Design review of a minibinder against a Devosia DUF3168 protein

The starting design was an 81-residue helical minibinder, modelled against the strands and adjoining loops of a DUF3168 domain-containing protein from Devosia. Every binding outcome here rests on computed assessments of predicted structures, and nothing was measured.

Target sequence: MTEPSLALQMAIRARLVASPHVMELVEPPNIRDGGTRPEAFPSIILGSAQVETAGHYRTYRNVTVYLDLHIWGETLEATKNVGAAVSKALFGEPDVPGFDLTNGLSVERSIYMTDPSACGHGVVSLRALMGGAI

Starting binder sequence: PNFDPFSDDFSQEVLAYFAVLIKDGEPEIVFARLREYFHGPSLRVRERAYSIWEIVIYWIRDEEDRAKLFALLQEGAELLQ

Backbone model:
Amino acid sequence: MTEPSLALQMAIRARLVASPHVMELVEPPNIRDGGTRPEAFPSIILGSAQVETAGHYRTYRNVTVYLDLHIWGETLEATKNVGAAVSKALFGEPDVPGFDLTNGLSVERSIYMTDPSACGHGVVSLRALMGGAI
Amino acid sequence: PNFDPFSDDFSQEVLAYFAVLIKDGEPEIVFARLREYFHGPSLRVRERAYSIWEIVIYWIRDEEDRAKLFALLQEGAELLQ
């Protein structure tokens, strides 16, 4: 049984790599996890996650998973363009093996800012309600 | 500068200020401000400090400074419990 946030992360990466819109902008090796600022731009970094228990139903439970995607670009505009492609690629209900996703995956919030080096830094915050047998 | 911790723009304004401080080689001011927010009386402000911390950790490259940021997170996590 895969940890819920890891399962979601893998499914998200698969969707991004499968998206022609994302692939026009970002090389596949630049879609990765990590906790540090990337050296190559543009990049999509699969960031921190939180898993919260949403309810218990006998031998079945729901968790809410929050996952941040960090986007880096040479300019704020480039970063926003990648963010748009990401949002489009993640629209709908991803297939996450081992879990039932009720109401799919939602983009809860996006924020775009300029980092200390005057590059673009975006954060796309995702929320998913994921169900699985205990 | 004084930021309204209940403003919709709080996080963006603080992050813009922090980006300038980091660029100018003054990360200690960033750490002091984050500590202030983590120890504040408002749960909402402390939660916003966590969100700001999660972005700032990507901006700080120096290993010793990163260790200071992780220490601040531990302090903040204890206060949120």

On binder helix 1, Q12 lay against target I111 and L15 against target M113, while A19, I22 and K23 gathered around target P116. On helix 3, I55 met target M113 and V123. Binder Y58 hydrogen-bonded to the backbone of target G34 and rested against G35, T36, H70 and W72. Its neighbour W59 covered target M113, D115 and P116 and hydrogen-bonded to H121. Like charges faced each other where binder E54 approached target D68 and binder R61 approached target R37. This design was the first baseline, meaning the best design so far, from which the next variant was made.

With A19F present, the binder's predicted hold on the target loosened sharply. Alanine had fitted against target P116, whereas the phenylalanine variant could not be placed reliably. The ring was probably too large for the space beside that loop.

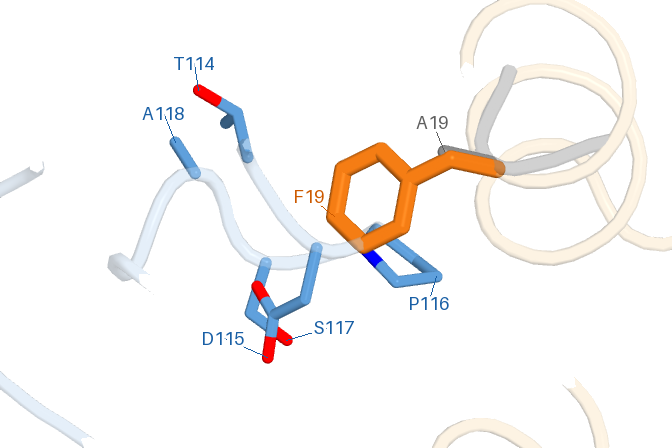
A19F overlaid on the baseline pose near target D115 and P116, with the old side chain gray, the new one orange and target residues blue. Here and below, any dashes link polar atoms that lie close in one sampled model; the discussion ignores those that don't recur across predictions.

Under E54N+F70R, the computed affinity moved upward. Binder E54 had sat close to the acidic target D68, and the neutral N54 only grazed target S48 and H70. Position 70, on binder helix 4, made no lasting target contact before or after. Relief of charge repulsion was the likeliest explanation, although the mutations were not tested separately. Both were carried into the baseline.

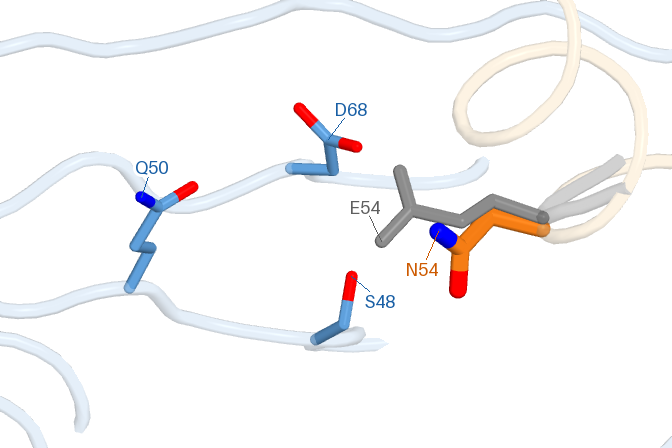
E54N beside target S48, Q50 and D68.

When L15G+A19L+K23L was introduced, the predicted verdict was severe impairment. Binder L15 had leaned on target M113, and A19 and K23 on P116, but no dependable complex emerged for the variant. Glycine removed a hydrophobic side chain and may have destabilized the helix, while leucine at 19 may have crowded the proline. The loss could not be assigned to any one mutation.

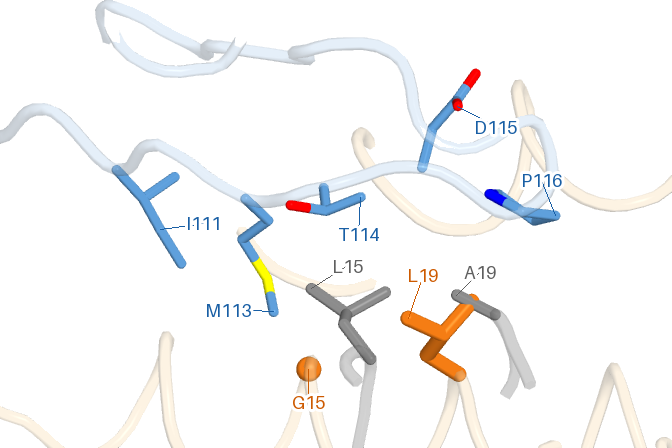
A19L and L15G with target I111, M113 and P116.

With I22F+Y58N+W59E in place, the modelled hold became far weaker. The original residues had reached from target P116 across to G34, and the variant had no convincing binding position. Plausibly, losing the rings at 58 and 59 removed much of the packing surface, and glutamate may also have brought a negative charge near target D115.

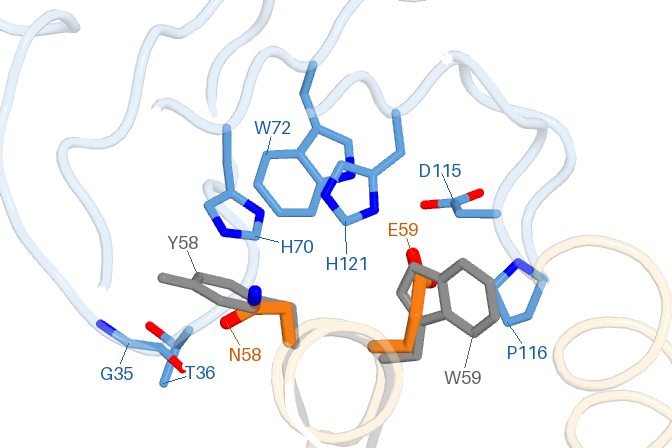
Y58N and W59E overlaid on the baseline pose among target T36, H70, W72, D115, P116 and H121.

Under A19F, this time on the baseline containing E54N+F70R, predicted affinity again fell steeply. The alanine's contact with target P116 gave way to an uncertain placement. The repeat suggested a local shortage of room that the gain elsewhere could not offset.

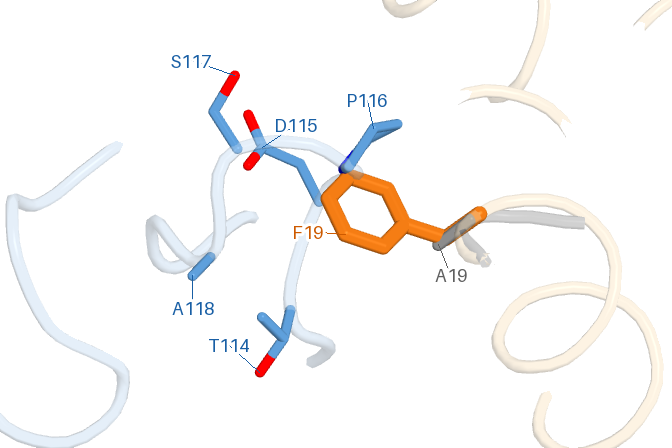
A19F overlaid on the baseline pose beside target residues T114 to A118.

When R66L was introduced, the computed verdict was essentially no change. The arginine on binder helix 4 had only brushed target G35 and T36, and leucine made no persistent contact. So light an interaction apparently contributed little, and the baseline kept R66.

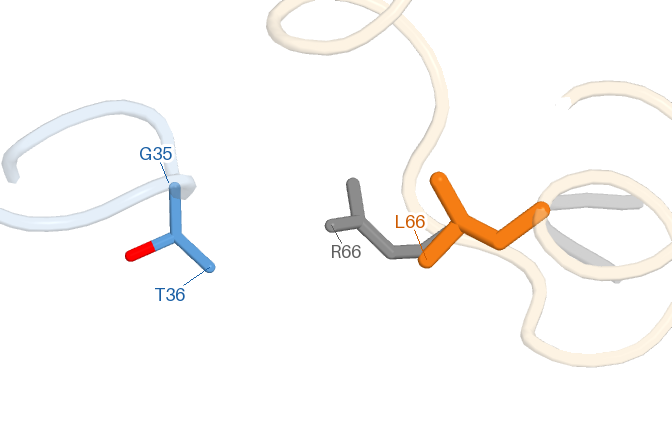
R66L near target G35 and T36.

With L69V present, the predicted hold stayed about the same. Neither leucine nor valine at this helix 4 position engaged the target consistently, which fitted a tolerated hydrophobic swap away from the interface. The mutation was not carried forward.

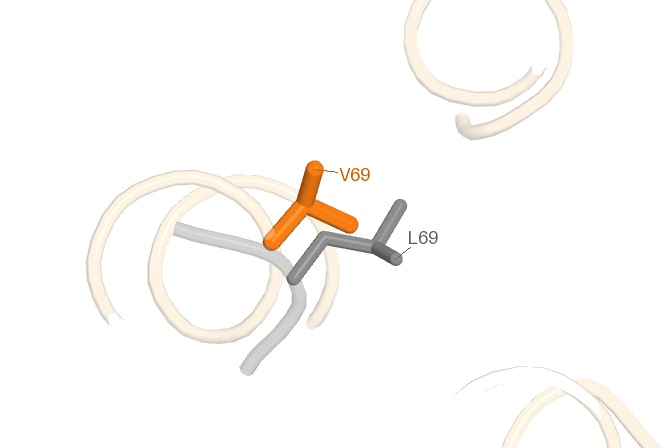
L69V, with no target residue near enough to be drawn.

Under W59I, modelled affinity dropped a long way. In the baseline, the tryptophan had spread over target M113, D115, P116 and H121 and hydrogen-bonded to H121. With isoleucine, the binder found no reliable placement. This single mutation suggested that hydrophobicity alone was insufficient here, since isoleucine has neither the broad face of the indole ring nor its hydrogen-bond donor.

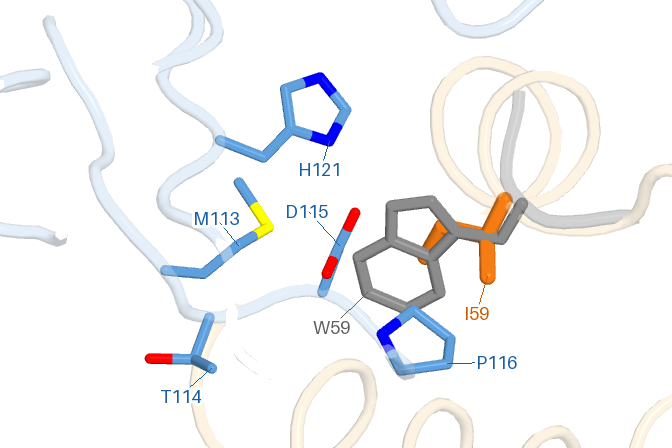
W59I overlaid on the baseline pose with target M113, D115, P116 and H121.

When Y58S was introduced, predicted binding was greatly impaired. The hydrogen bond to target G34 disappeared, along with the packing against G35, T36, H70 and W72. Binder S58 instead formed a backbone-to-backbone hydrogen bond with target R37, binder R61 bonded to the backbone of that same residue, and binder W59 gained contact with target W72. These new contacts apparently could not replace a ring that bridged the target's loop and strands.

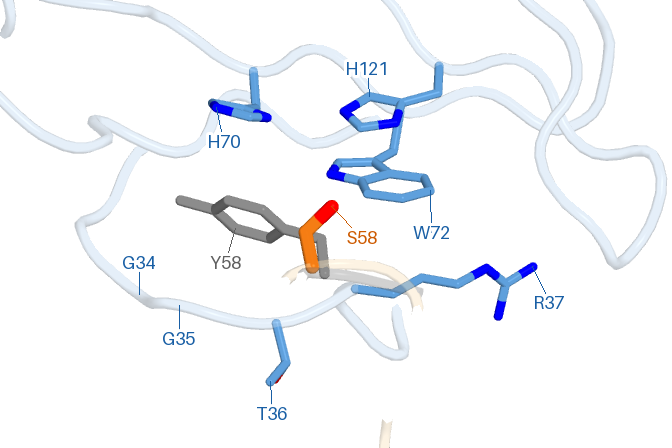
Y58S with target G34 to R37, H70 and W72.

With L15F+A19Q present, the computed hold loosened drastically. The baseline contacts with target M113 and P116 gave way to a complex too uncertain to interpret. Both replacements were larger, so crowding along helix 1 was a reasonable inference. That agreed with the other enlargements of A19, though L15F may have contributed too.

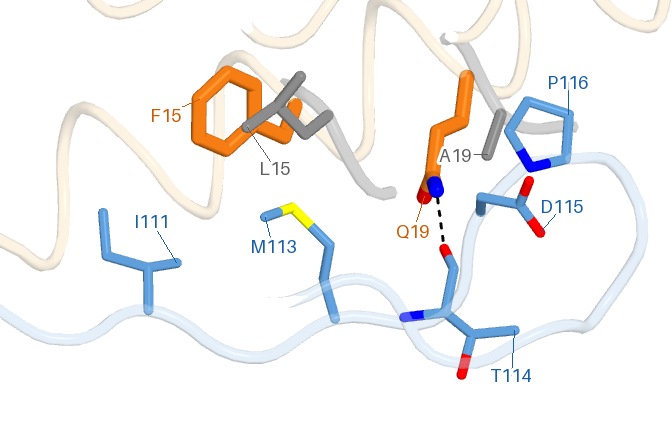
A19Q and L15F near target I111, M113 and P116.

Under Q12W+I55N+Y58L, predicted affinity moved far downward. Binder Q12 had met target I111, I55 had met M113 and V123, and Y58 had bonded to G34, but the variant had no trustworthy binding geometry. It added bulk at 12, put a polar group at a hydrophobic contact at 55 and removed the ring and hydroxyl at 58. Any of these could have been costly.

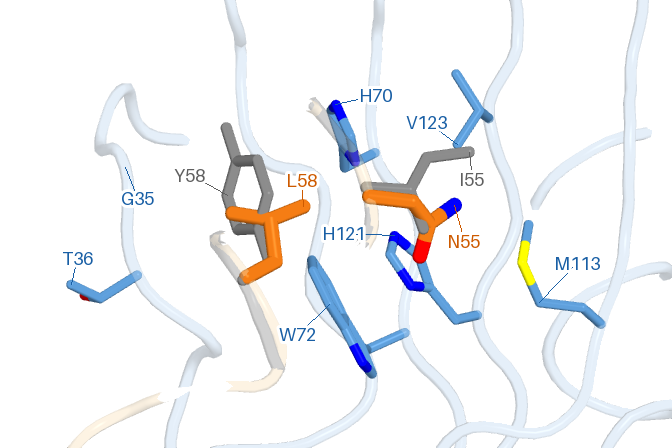
Y58L and I55N overlaid on the baseline pose with target T36, H70, W72, M113 and V123.

When S11D was introduced, the predicted verdict was improvement. The serine on binder helix 1 had made no sustained contact, whereas aspartate formed a salt bridge with target R109. Binder S51 also gained a hydrogen bond to R109, perhaps because the aspartate held the flexible arginine within reach. Made alone, this mutation gave good grounds to infer that an opposite charge suited that part of the target's sheet. S11D joined E54N+F70R in the baseline.

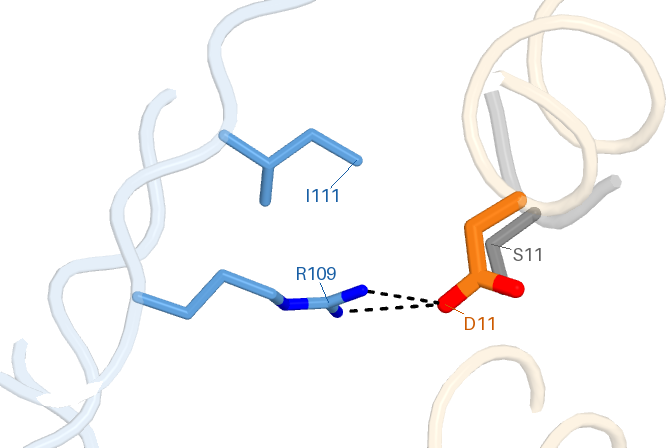
S11D beside target R109 and I111.

With G40H present, the modelled hold was largely unchanged. This binder loop position had no regular contact with the target as glycine or as histidine, and the baseline stayed as it was.

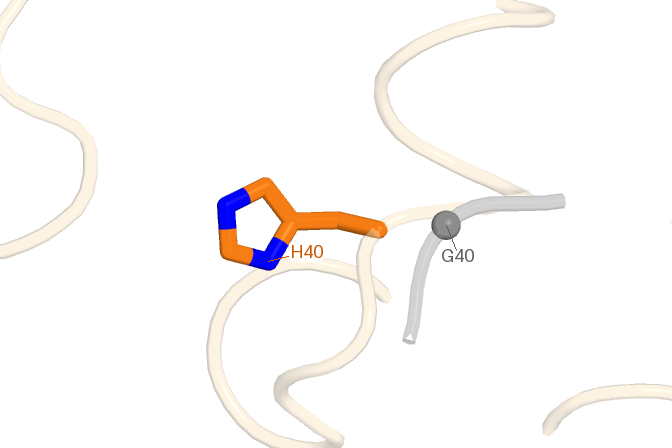
G40H, with no target residue close enough to appear.

Under Q12F+A19Q+I55F, computed affinity fell sharply. Binder Q12 had touched target I111, A19 had touched P116, and I55 had sat against M113 and V123, but the variant could not be positioned with confidence. All three side chains grew, so they may have overfilled a closely fitted surface, though their separate effects remained unknown.

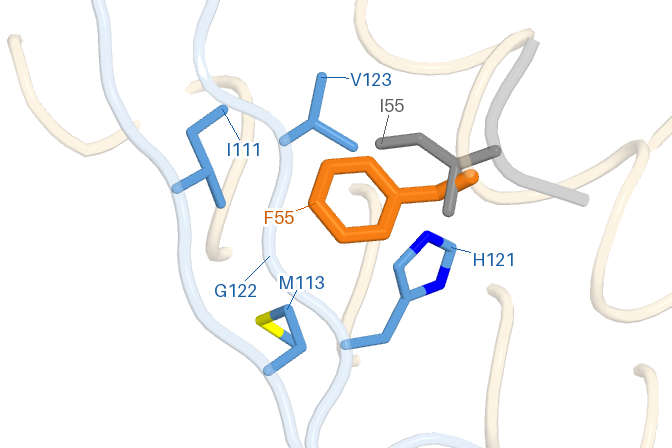
I55F among target I111, M113, H121 and V123.

When Q12L+G40H+W53G was introduced, predicted binding improved. Binder Q12 had rested against target I111, while L12 only skimmed I111, Y112 and M113. Binder positions 40, in a loop, and 53, on helix 3, had no stable target contact before or after. Leucine might have suited that hydrophobic stretch of the target, but the contacts did not explain the gain. G40H had been neutral alone and the other mutations were not isolated, so the credit stayed with the set, which entered the baseline whole.

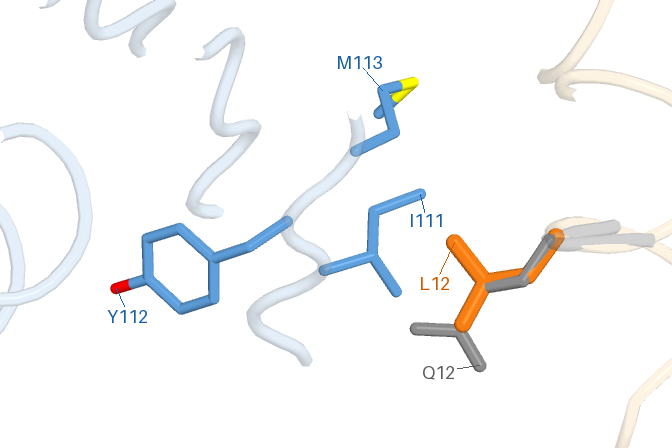
Q12L beside target I111, Y112 and M113.

With Y58S present on this baseline, the modelled hold loosened. Serine again traded the tyrosine's packing and its bond to target G34 for a backbone hydrogen bond with target R37. Binder L12, W59 and R66 gained packing against target I111, W72 and T36, respectively. The loss was less severe than before, but these contacts still seemed unable to replace the ring, and Y58 stayed.

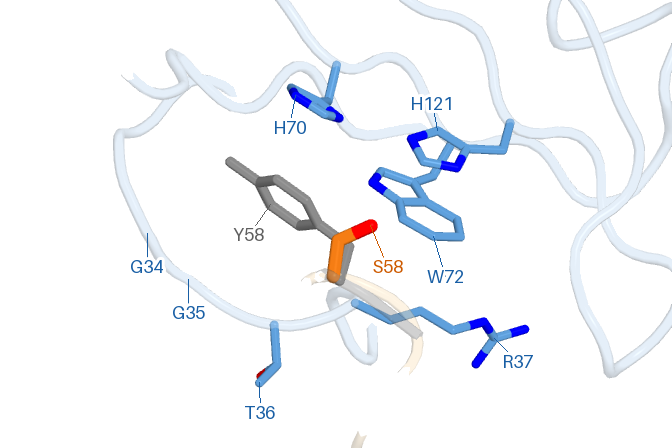
Y58S near target G34 to R37, H70, W72 and H121.

The best design overall carried S11D+Q12L+G40H+W53G+E54N+F70R. It ranked far above the starting design in predicted binding, and its interface was modelled with confidence.

Final binder sequence: PNFDPFSDDFDLEVLAYFAVLIKDGEPEIVFARLREYFHHPSLRVRERAYSIGNIVIYWIRDEEDRAKLRALLQEGAELLQ

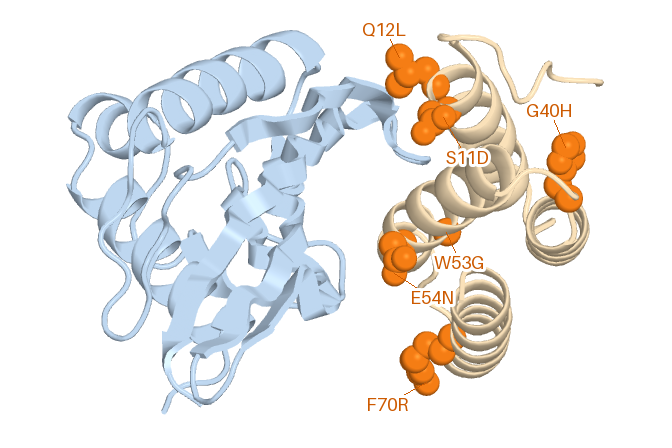
The whole final complex, with the target pale blue, the binder pale orange and the side chains that differ from the start as orange spheres.

The predictions favored an interface built on two binder aromatics: Y58, reaching the target G34 backbone and packing against G35, T36, H70 and W72, and W59, covering target M113, D115 and P116 while bonding to H121. Every variant with a smaller, nonaromatic residue at either position fared worse. They also favored a small side chain at binder position 19, beside target P116 and flanked by binder I22 and K23. Medium-sized hydrophobic residues at 15 and 55 appeared to suit target M113, though these positions were changed only in combinations. At the edges, the models preferred an acidic residue at 11 facing target R109 and, less certainly, a neutral one at 54 near target D68. The changes they argued against most clearly were added bulk at 19 and the loss of either aromatic ring.